# Editing a minibinder against a CopG domain protein

The site posed a problem of fitting helices together: a long, largely hydrophobic surface had to be covered while accommodating the arginines and exposed loop backbone along its edges. The target was a ribbon-helix-helix CopG domain-containing protein from Methylobacteriaceae, and the binder had 79 residues in three helices. All structures and binding changes were computed, and none was checked by measurement.

Target sequence: MKRPLPSVLGVKLSSDLRGRIAKAAAAEGVSDSAWLRLRALDALGLESAVDAASGPRPRIPPEEQAVLAGALRDLGALYEPLSRSTVNADEIKAGLDRIRGAVMPIVIGLNARSA

Starting binder: SELREILKKILEQIDDYKEILKGQNKYLQKILSIYKKIFKLLEKLDDSDDEEERAEILKALKKARKELEKAFEEYDASQ

Structure prediction before any mutation:
Amino acid sequence: MKRPLPSVLGVKLSSDLRGRIAKAAAAEGVSDSAWLRLRALDALGLESAVDAASGPRPRIPPEEQAVLAGALRDLGALYEPLSRSTVNADEIKAGLDRIRGAVMPIVIGLNARSA
Amino acid sequence: SELREILKKILEQIDDYKEILKGQNKYLQKILSIYKKIFKLLEKLDDSDDEEERAEILKALKKARKELEKAFEEYDASQ
Repeated sequence: MKRPLPSVLGVKLSSDLRGRIAKAAAAEGVSDSAWLRLRALDALGLESAVDAASGPRPRIPPEEQAVLAGALRDLGALYEPLSRSTVNADEIKAGLDRIRGAVMPIVIGLNARSA
Repeated sequence: SELREILKKILEQIDDYKEILKGQNKYLQKILSIYKKIFKLLEKLDDSDDEEERAEILKALKKARKELEKAFEEYDASQ
């Protein structure tokens, strides 16, 4: 469990800048505040395990969420072979392995960003 | 049995994906929850010898598959 940081700084931003920050944070899989915090640490030449560890769970970028949605559609294709009176285990295992293979890069990317 | 082992693997992957998305994307979370229901019903069907129980499970599967179709439509509309 991550502990909340003790201080908050309010920052007024133009709508355009706020939108650009949101896009950049989403691309890196972090919250807007985490993105800003990391940039402040970089600009000051500081390292802080507490500041870096604080924040919401890592976000999955939109492109990776689309890959996951596609994998979930493929999961639905396993229903028909599983509902047959005689199930072909090799067919099902192959389908499940393909789905896991499609999702594995997302898991790896999440683990790299969470480190 | 081999079928039961396969179903357990599918359920494990669904749980992994739900954890990956925890706190994110309510549409995919709903889809994953419906999938978990479907594959647990298939597991229950594999274990059932009672004709009346099997009929109720098949009815629940039909309903859950319709819920799944709707959940994907909602996800698509949200994109």

Each trial was built on the running best, and edits always refer to binder residues.

## Trial 1: I6A and F39M

With I6A and F39M, the binder was predicted to be much looser than the running best, the starting design. I6 had rested against target A89, I92 and K93, and F39 against target L75 and L82. The variant could not be placed reliably. Lost hydrophobic bulk was a plausible cause, though neither edit was isolated.

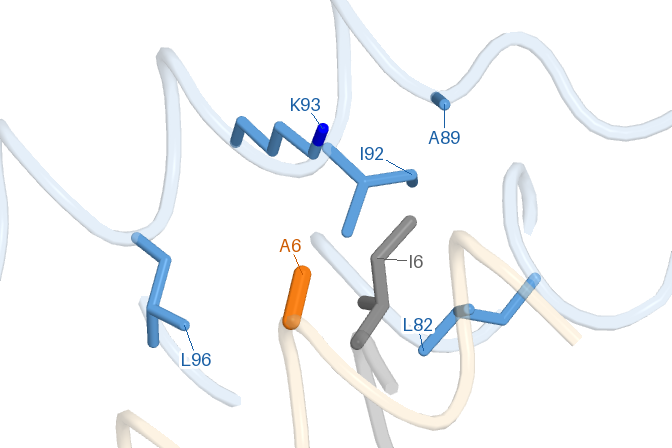
I6A overlaid on the earlier pose near target A89, I92 and K93, with the old side chain gray, the new one orange and target residues blue. Dashes in these pictures mark polar contacts in a single prediction; the text follows the consensus of the predictions, so the two can differ.

## Trial 2: L42A and D76E

As for L42A and D76E, predicted binding was looser. Alanine gave up the leucine's contacts with target Y79 and L82, and the longer glutamate only grazed target R73, where aspartate had formed a salt bridge. Either loss could have mattered.

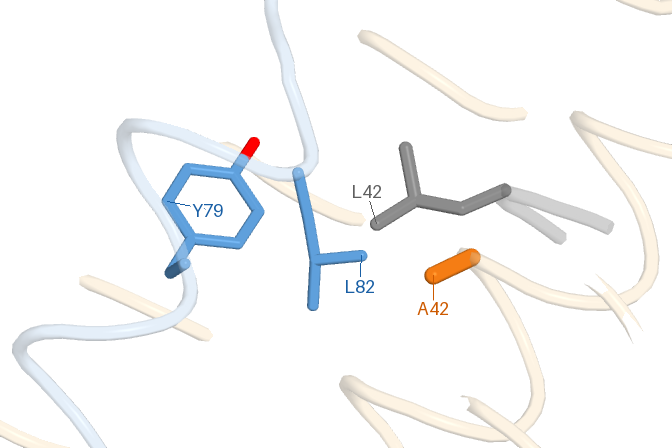
L42A beside target Y79 and L82.

## Trial 3: Q13I and Y17I

The Q13I, Y17I variant had similar predicted affinity and was not kept. I13 retained target L96 and R100 and added I99. I17 kept target V103 but exchanged L72 and I99 for L68. Hydrophobic coverage seemed mainly to have been redistributed.

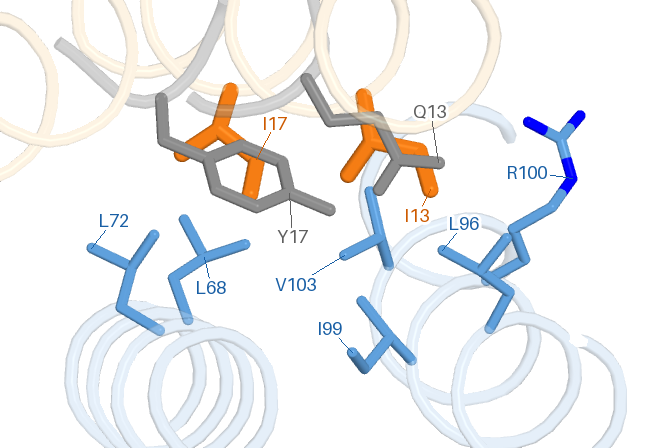
Y17I and Q13I among target L68, L72, L96, I99, R100 and V103.

## Trial 4: E19L and F39K

The takeaway for E19L and F39K was that predicted binding deteriorated sharply. No dependable pose emerged. Leucine could not reproduce E19's salt bridge to target R57, and lysine brought charge where F39 had met target L75 and L82, a likely burial penalty.

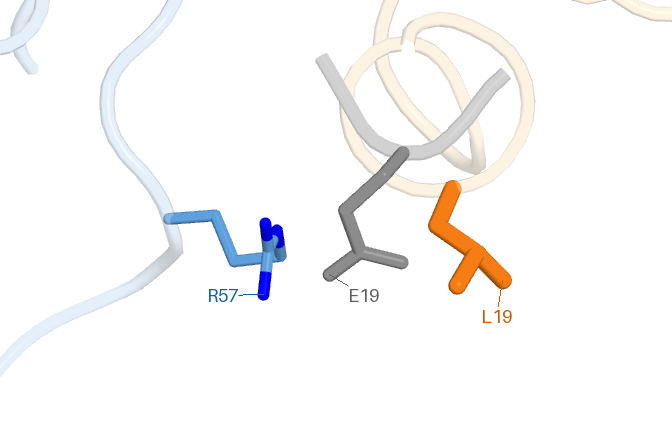
E19L overlaid on the earlier pose beside target R57.

## Trial 5: Y35E and R65N

In the modelled complex, the Y35E, R65N variant bound about as favorably as the running best and was not kept. Y35 had hydrogen-bonded to the backbone of target L72 and G76. E35 still touched L72 but bonded to target Y79, which N65 now hardly reached. The binder moved, and new contacts from its L3 may have offset the losses.

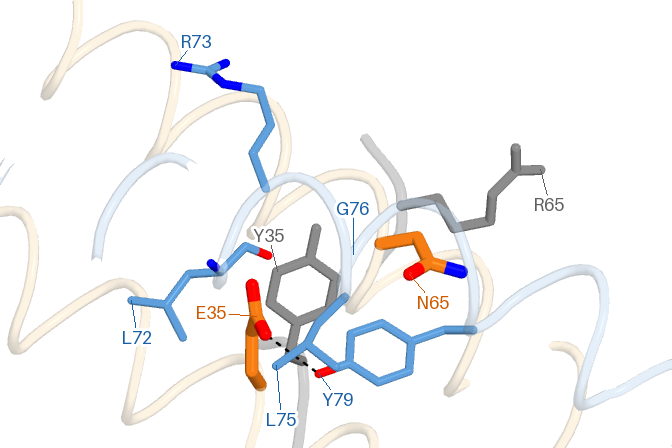
Y35E and R65N near target L72, G76 and Y79.

## Trial 6: I14L and R65V

I14L with R65V gave a far looser binder in the prediction. L14 still met target L75, but position 65 went from target Y79 to M104 and V107. Binder Q13, Y17 and L42 also lost contacts, suggesting that the repositioned helices fitted poorly.

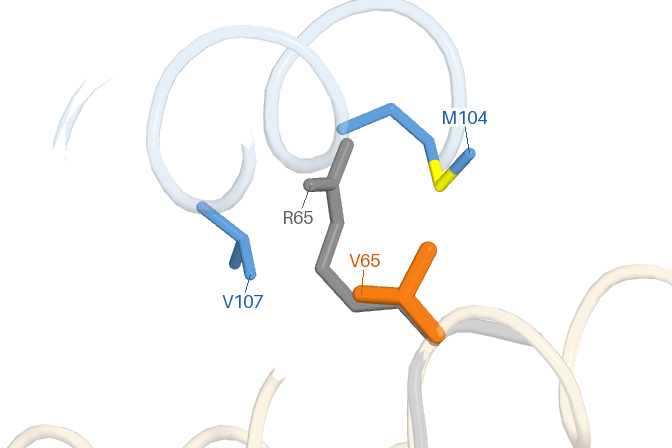
R65V near target M104 and V107, with the old binder overlaid on the new pose.

## Trial 7: Y17F and L61F

With Y17F and L61F, computed binding was much looser. Y17 had lain against target L72, I99 and V103, while L61 only brushed target Y79. The variant's placement was too uncertain to distinguish the effects of a missing hydroxyl and an added ring.

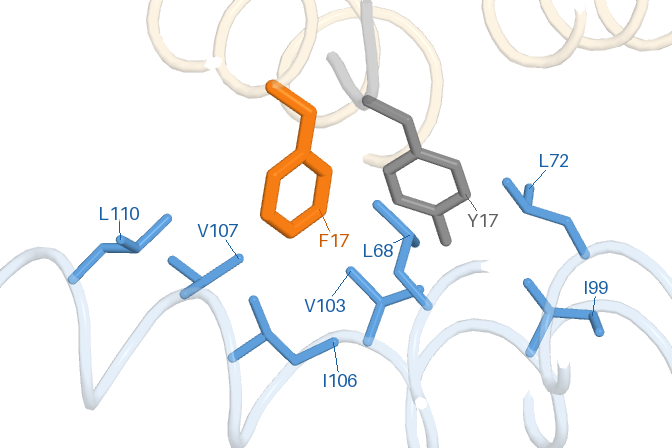
Y17F near target L72, I99 and V103.

## Trial 8: K22R and Y75W

Predicted affinity for K22R with Y75W was higher, and this became the running best. W75 kept the tyrosine's contact with target A69, and binder L28 gained target L72. R22 sat near the like-charged target R57, whose salt bridge with binder E19 disappeared. The broader indole may have helped, but the contacts did not clearly explain the gain.

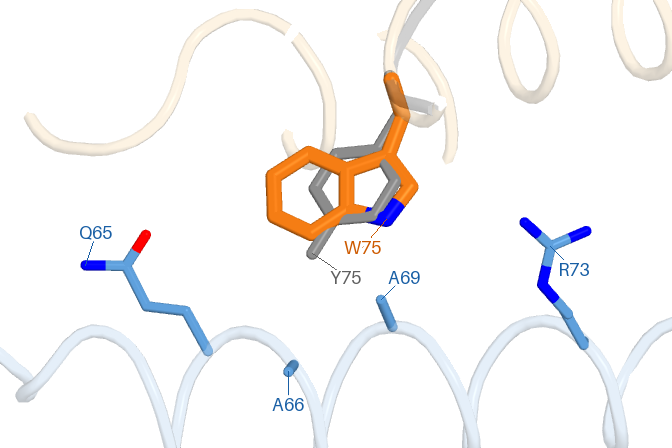
Y75W near target Q65 and A69, with the old binder overlaid on the new pose.

## Trial 9: Y17L and K26P

For Y17L and K26P, predicted binding deteriorated. L17 only skimmed target L68, L72 and V103, and P26 lost the lysine's faint contact with target G45. Reduced coverage could have contributed, as could proline's constraint on the backbone of helix 2.

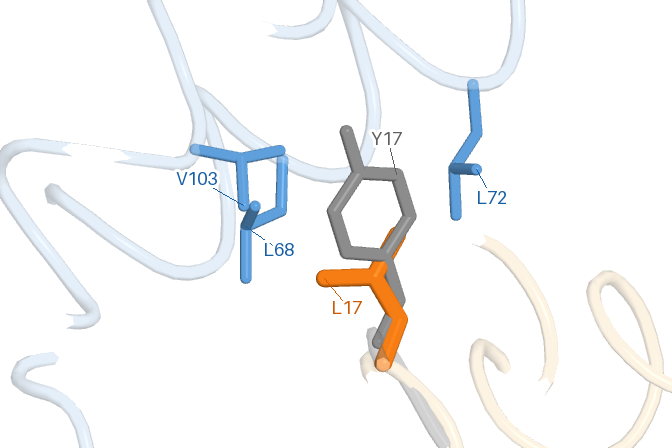
Y17L near target L68, L72 and V103, with the old binder overlaid on the new pose.

## Trial 10: I10F, K18N and F39Y

The I10F, K18N, F39Y variant was modelled as binding far less favorably. F10 reached beyond target L96 to L75, L78, L82 and I92, but Y39 largely withdrew from that patch and binder I14 lost target L75. Position 18 stayed outside the interface. The new ring may have crowded its neighbors, or the hydroxyl may have resisted burial.

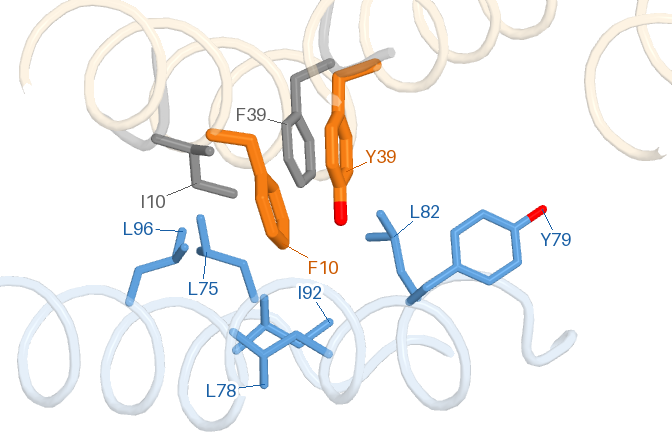
I10F and F39Y among target L75, L78, Y79, L82, I92 and L96.

## Trial 11: L42K and K70E

L42K with K70E was predicted to bind about as tightly as the running best, which stayed in place. Position 42 left target Y79 to lie against L82 and hydrogen-bond to its backbone, perhaps compensating as binder F39 lost target L75. Position 70 had no lasting target contact in either form.

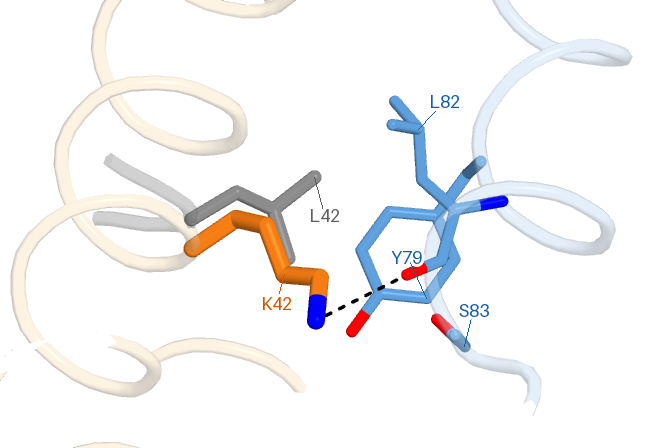
L42K beside target Y79, L82 and S83.

## Trial 12: Q13L and Y35I

With Q13L and Y35I, predicted binding was tighter, and both edits were carried forward. L13 traded target L96 for I99 while keeping R100. I35 covered target L72, L75 and G76 without the tyrosine's backbone hydrogen bonds. The binder settled differently, bringing its Y17 against target L68 and A71. Aliphatic side chains plausibly suited this nonpolar surface, though neither edit could be credited alone.

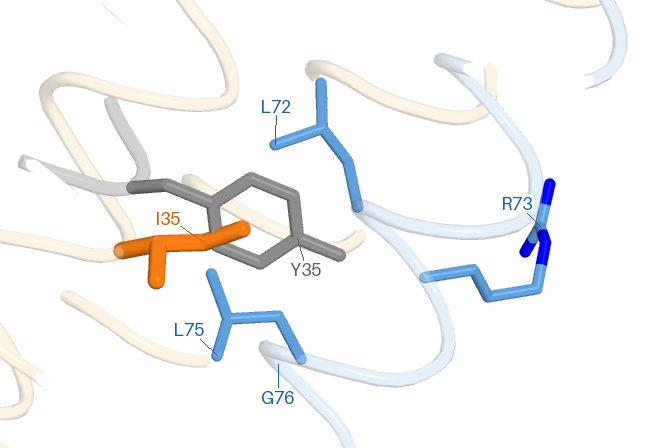
Y35I against target L72, L75 and G76.

## Trial 13: L3V, Y17L and I34T

The L3V, Y17L, I34T variant had higher predicted affinity and became the running best. V3 turned a glancing contact with target V87 into a firm one. L17 kept only target V103, and position 34 remained off the interface. Binder I6 gained target L82, and binder L28 gained target Q65. Y17L had accompanied a predicted loss in trial 9, so its effect either depended on context or was outweighed by other edits.

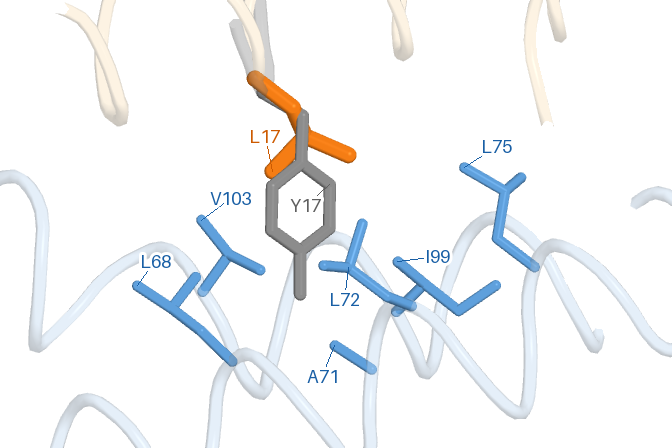
Y17L near target L68, A71, L72 and V103.

## Trial 14: G23L and Q24N

G23L and Q24N caused predicted binding to deteriorate. The shorter N24 still touched target I60 but lost Q24's hydrogen bonds to the backbone of target P58 and I60. L23 merely brushed target V30 and R57, and binder E19 lost its backbone hydrogen bond to R57. The loop may have needed glutamine's reach, glycine's flexibility, or both.

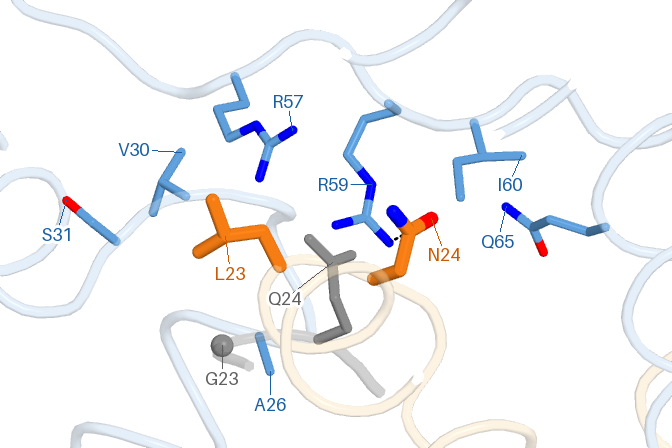
Q24N and G23L near target V30, R57, R59 and I60.

## Trial 15: Q24G and W75N

In the model, the Q24G, W75N variant bound less favorably. Glycine forfeited the backbone hydrogen bonds to target P58 and I60, and binder E19 lost its bonds to target R57. N75 scarcely met target A69, whereas tryptophan had covered it and Q65. Both smaller residues probably left the interface less secure.

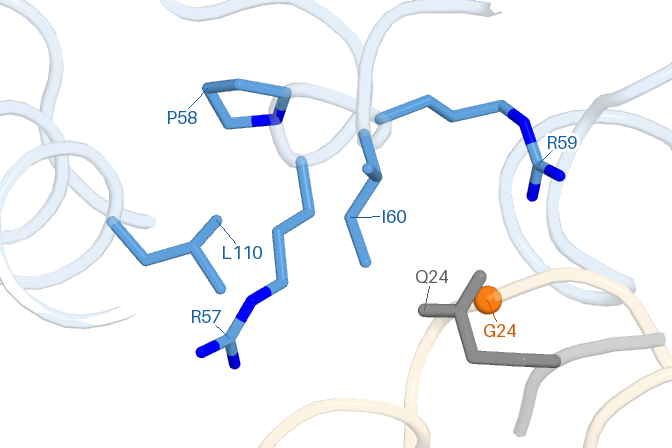
Q24G beside target R57, P58, R59 and I60.

## Trial 16: I6L, L17A and R65Y

I6L, L17A and R65Y produced a far looser predicted binder. It adopted another pose altogether: position 6 moved from target L82, A89 and I92 to L68 and A69, A17 left target V103, and Y65 met target M104 instead of Y79. The original fit had apparently been disrupted, with no single edit identifiable as the cause.

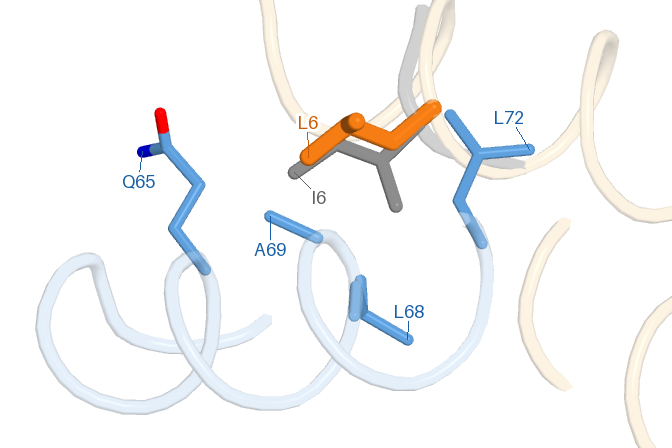
I6L near target L68 and A69, with the old binder overlaid on the new pose.

## Trial 17: L32I, R65E and W75N

As for L32I, R65E and W75N, computed binding was looser. I32 retained target L72, and E65 kept target Y79 while adding a hydrogen bond to it. N75 again lost the tryptophan's coverage of target Q65 and A69, making it the likeliest, though unproven, cause.

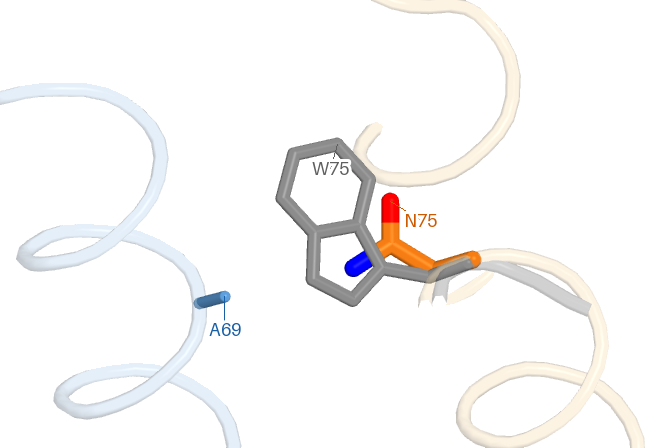
W75N beside target A69, with the old binder overlaid on the new pose.

## The final design and the target's preferences

The best design overall came from trial 13 and carried L3V, Q13L, Y17L, K22R, I34T, Y35I and Y75W. It was predicted to bind far better than the start, with a confidently modelled interface.

Final binder: SEVREILKKILELIDDLKEILRGQNKYLQKILSTIKKIFKLLEKLDDSDDEEERAEILKALKKARKELEKAFEEWDASQ

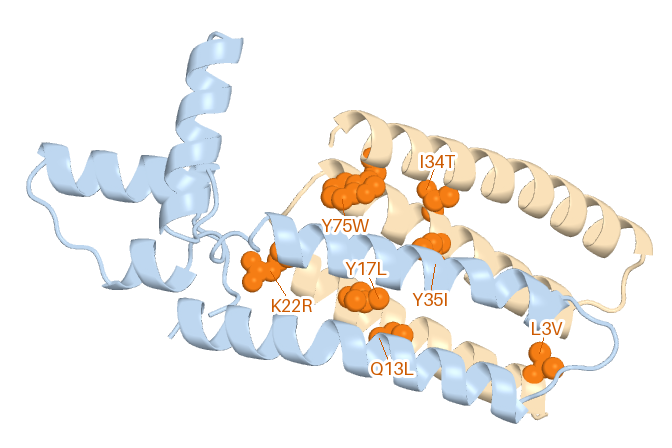
The final complex, with the target pale blue, the binder pale orange and side chains changed from the start as orange spheres.

The predictions favored a continuous hydrophobic face. On helix 1, binder V3, I6, I10, L13 and L17 supplied aliphatic side chains along the target surface from V87 to V103. On helix 2, binder L28, I31, L32 and I35 surrounded target L72, while F39 and L42 met target Y79 and L82. On helix 3, a large aromatic at binder position 75 was favored over target Q65 and A69.

At the edges, the favored design used binder Q24 to reach the target's loop backbone, and the acidic D16, E19 and D76 to pair with target R100, R57 and R73, respectively.

The predictions argued against replacing binder I6 or F39, shortening Q24, or putting a small polar residue at position 75, although every such edit came with others. Positions 17, 35 and 42 tolerated more than one kind of side chain, and extra contacts at one position did not guarantee better predicted binding.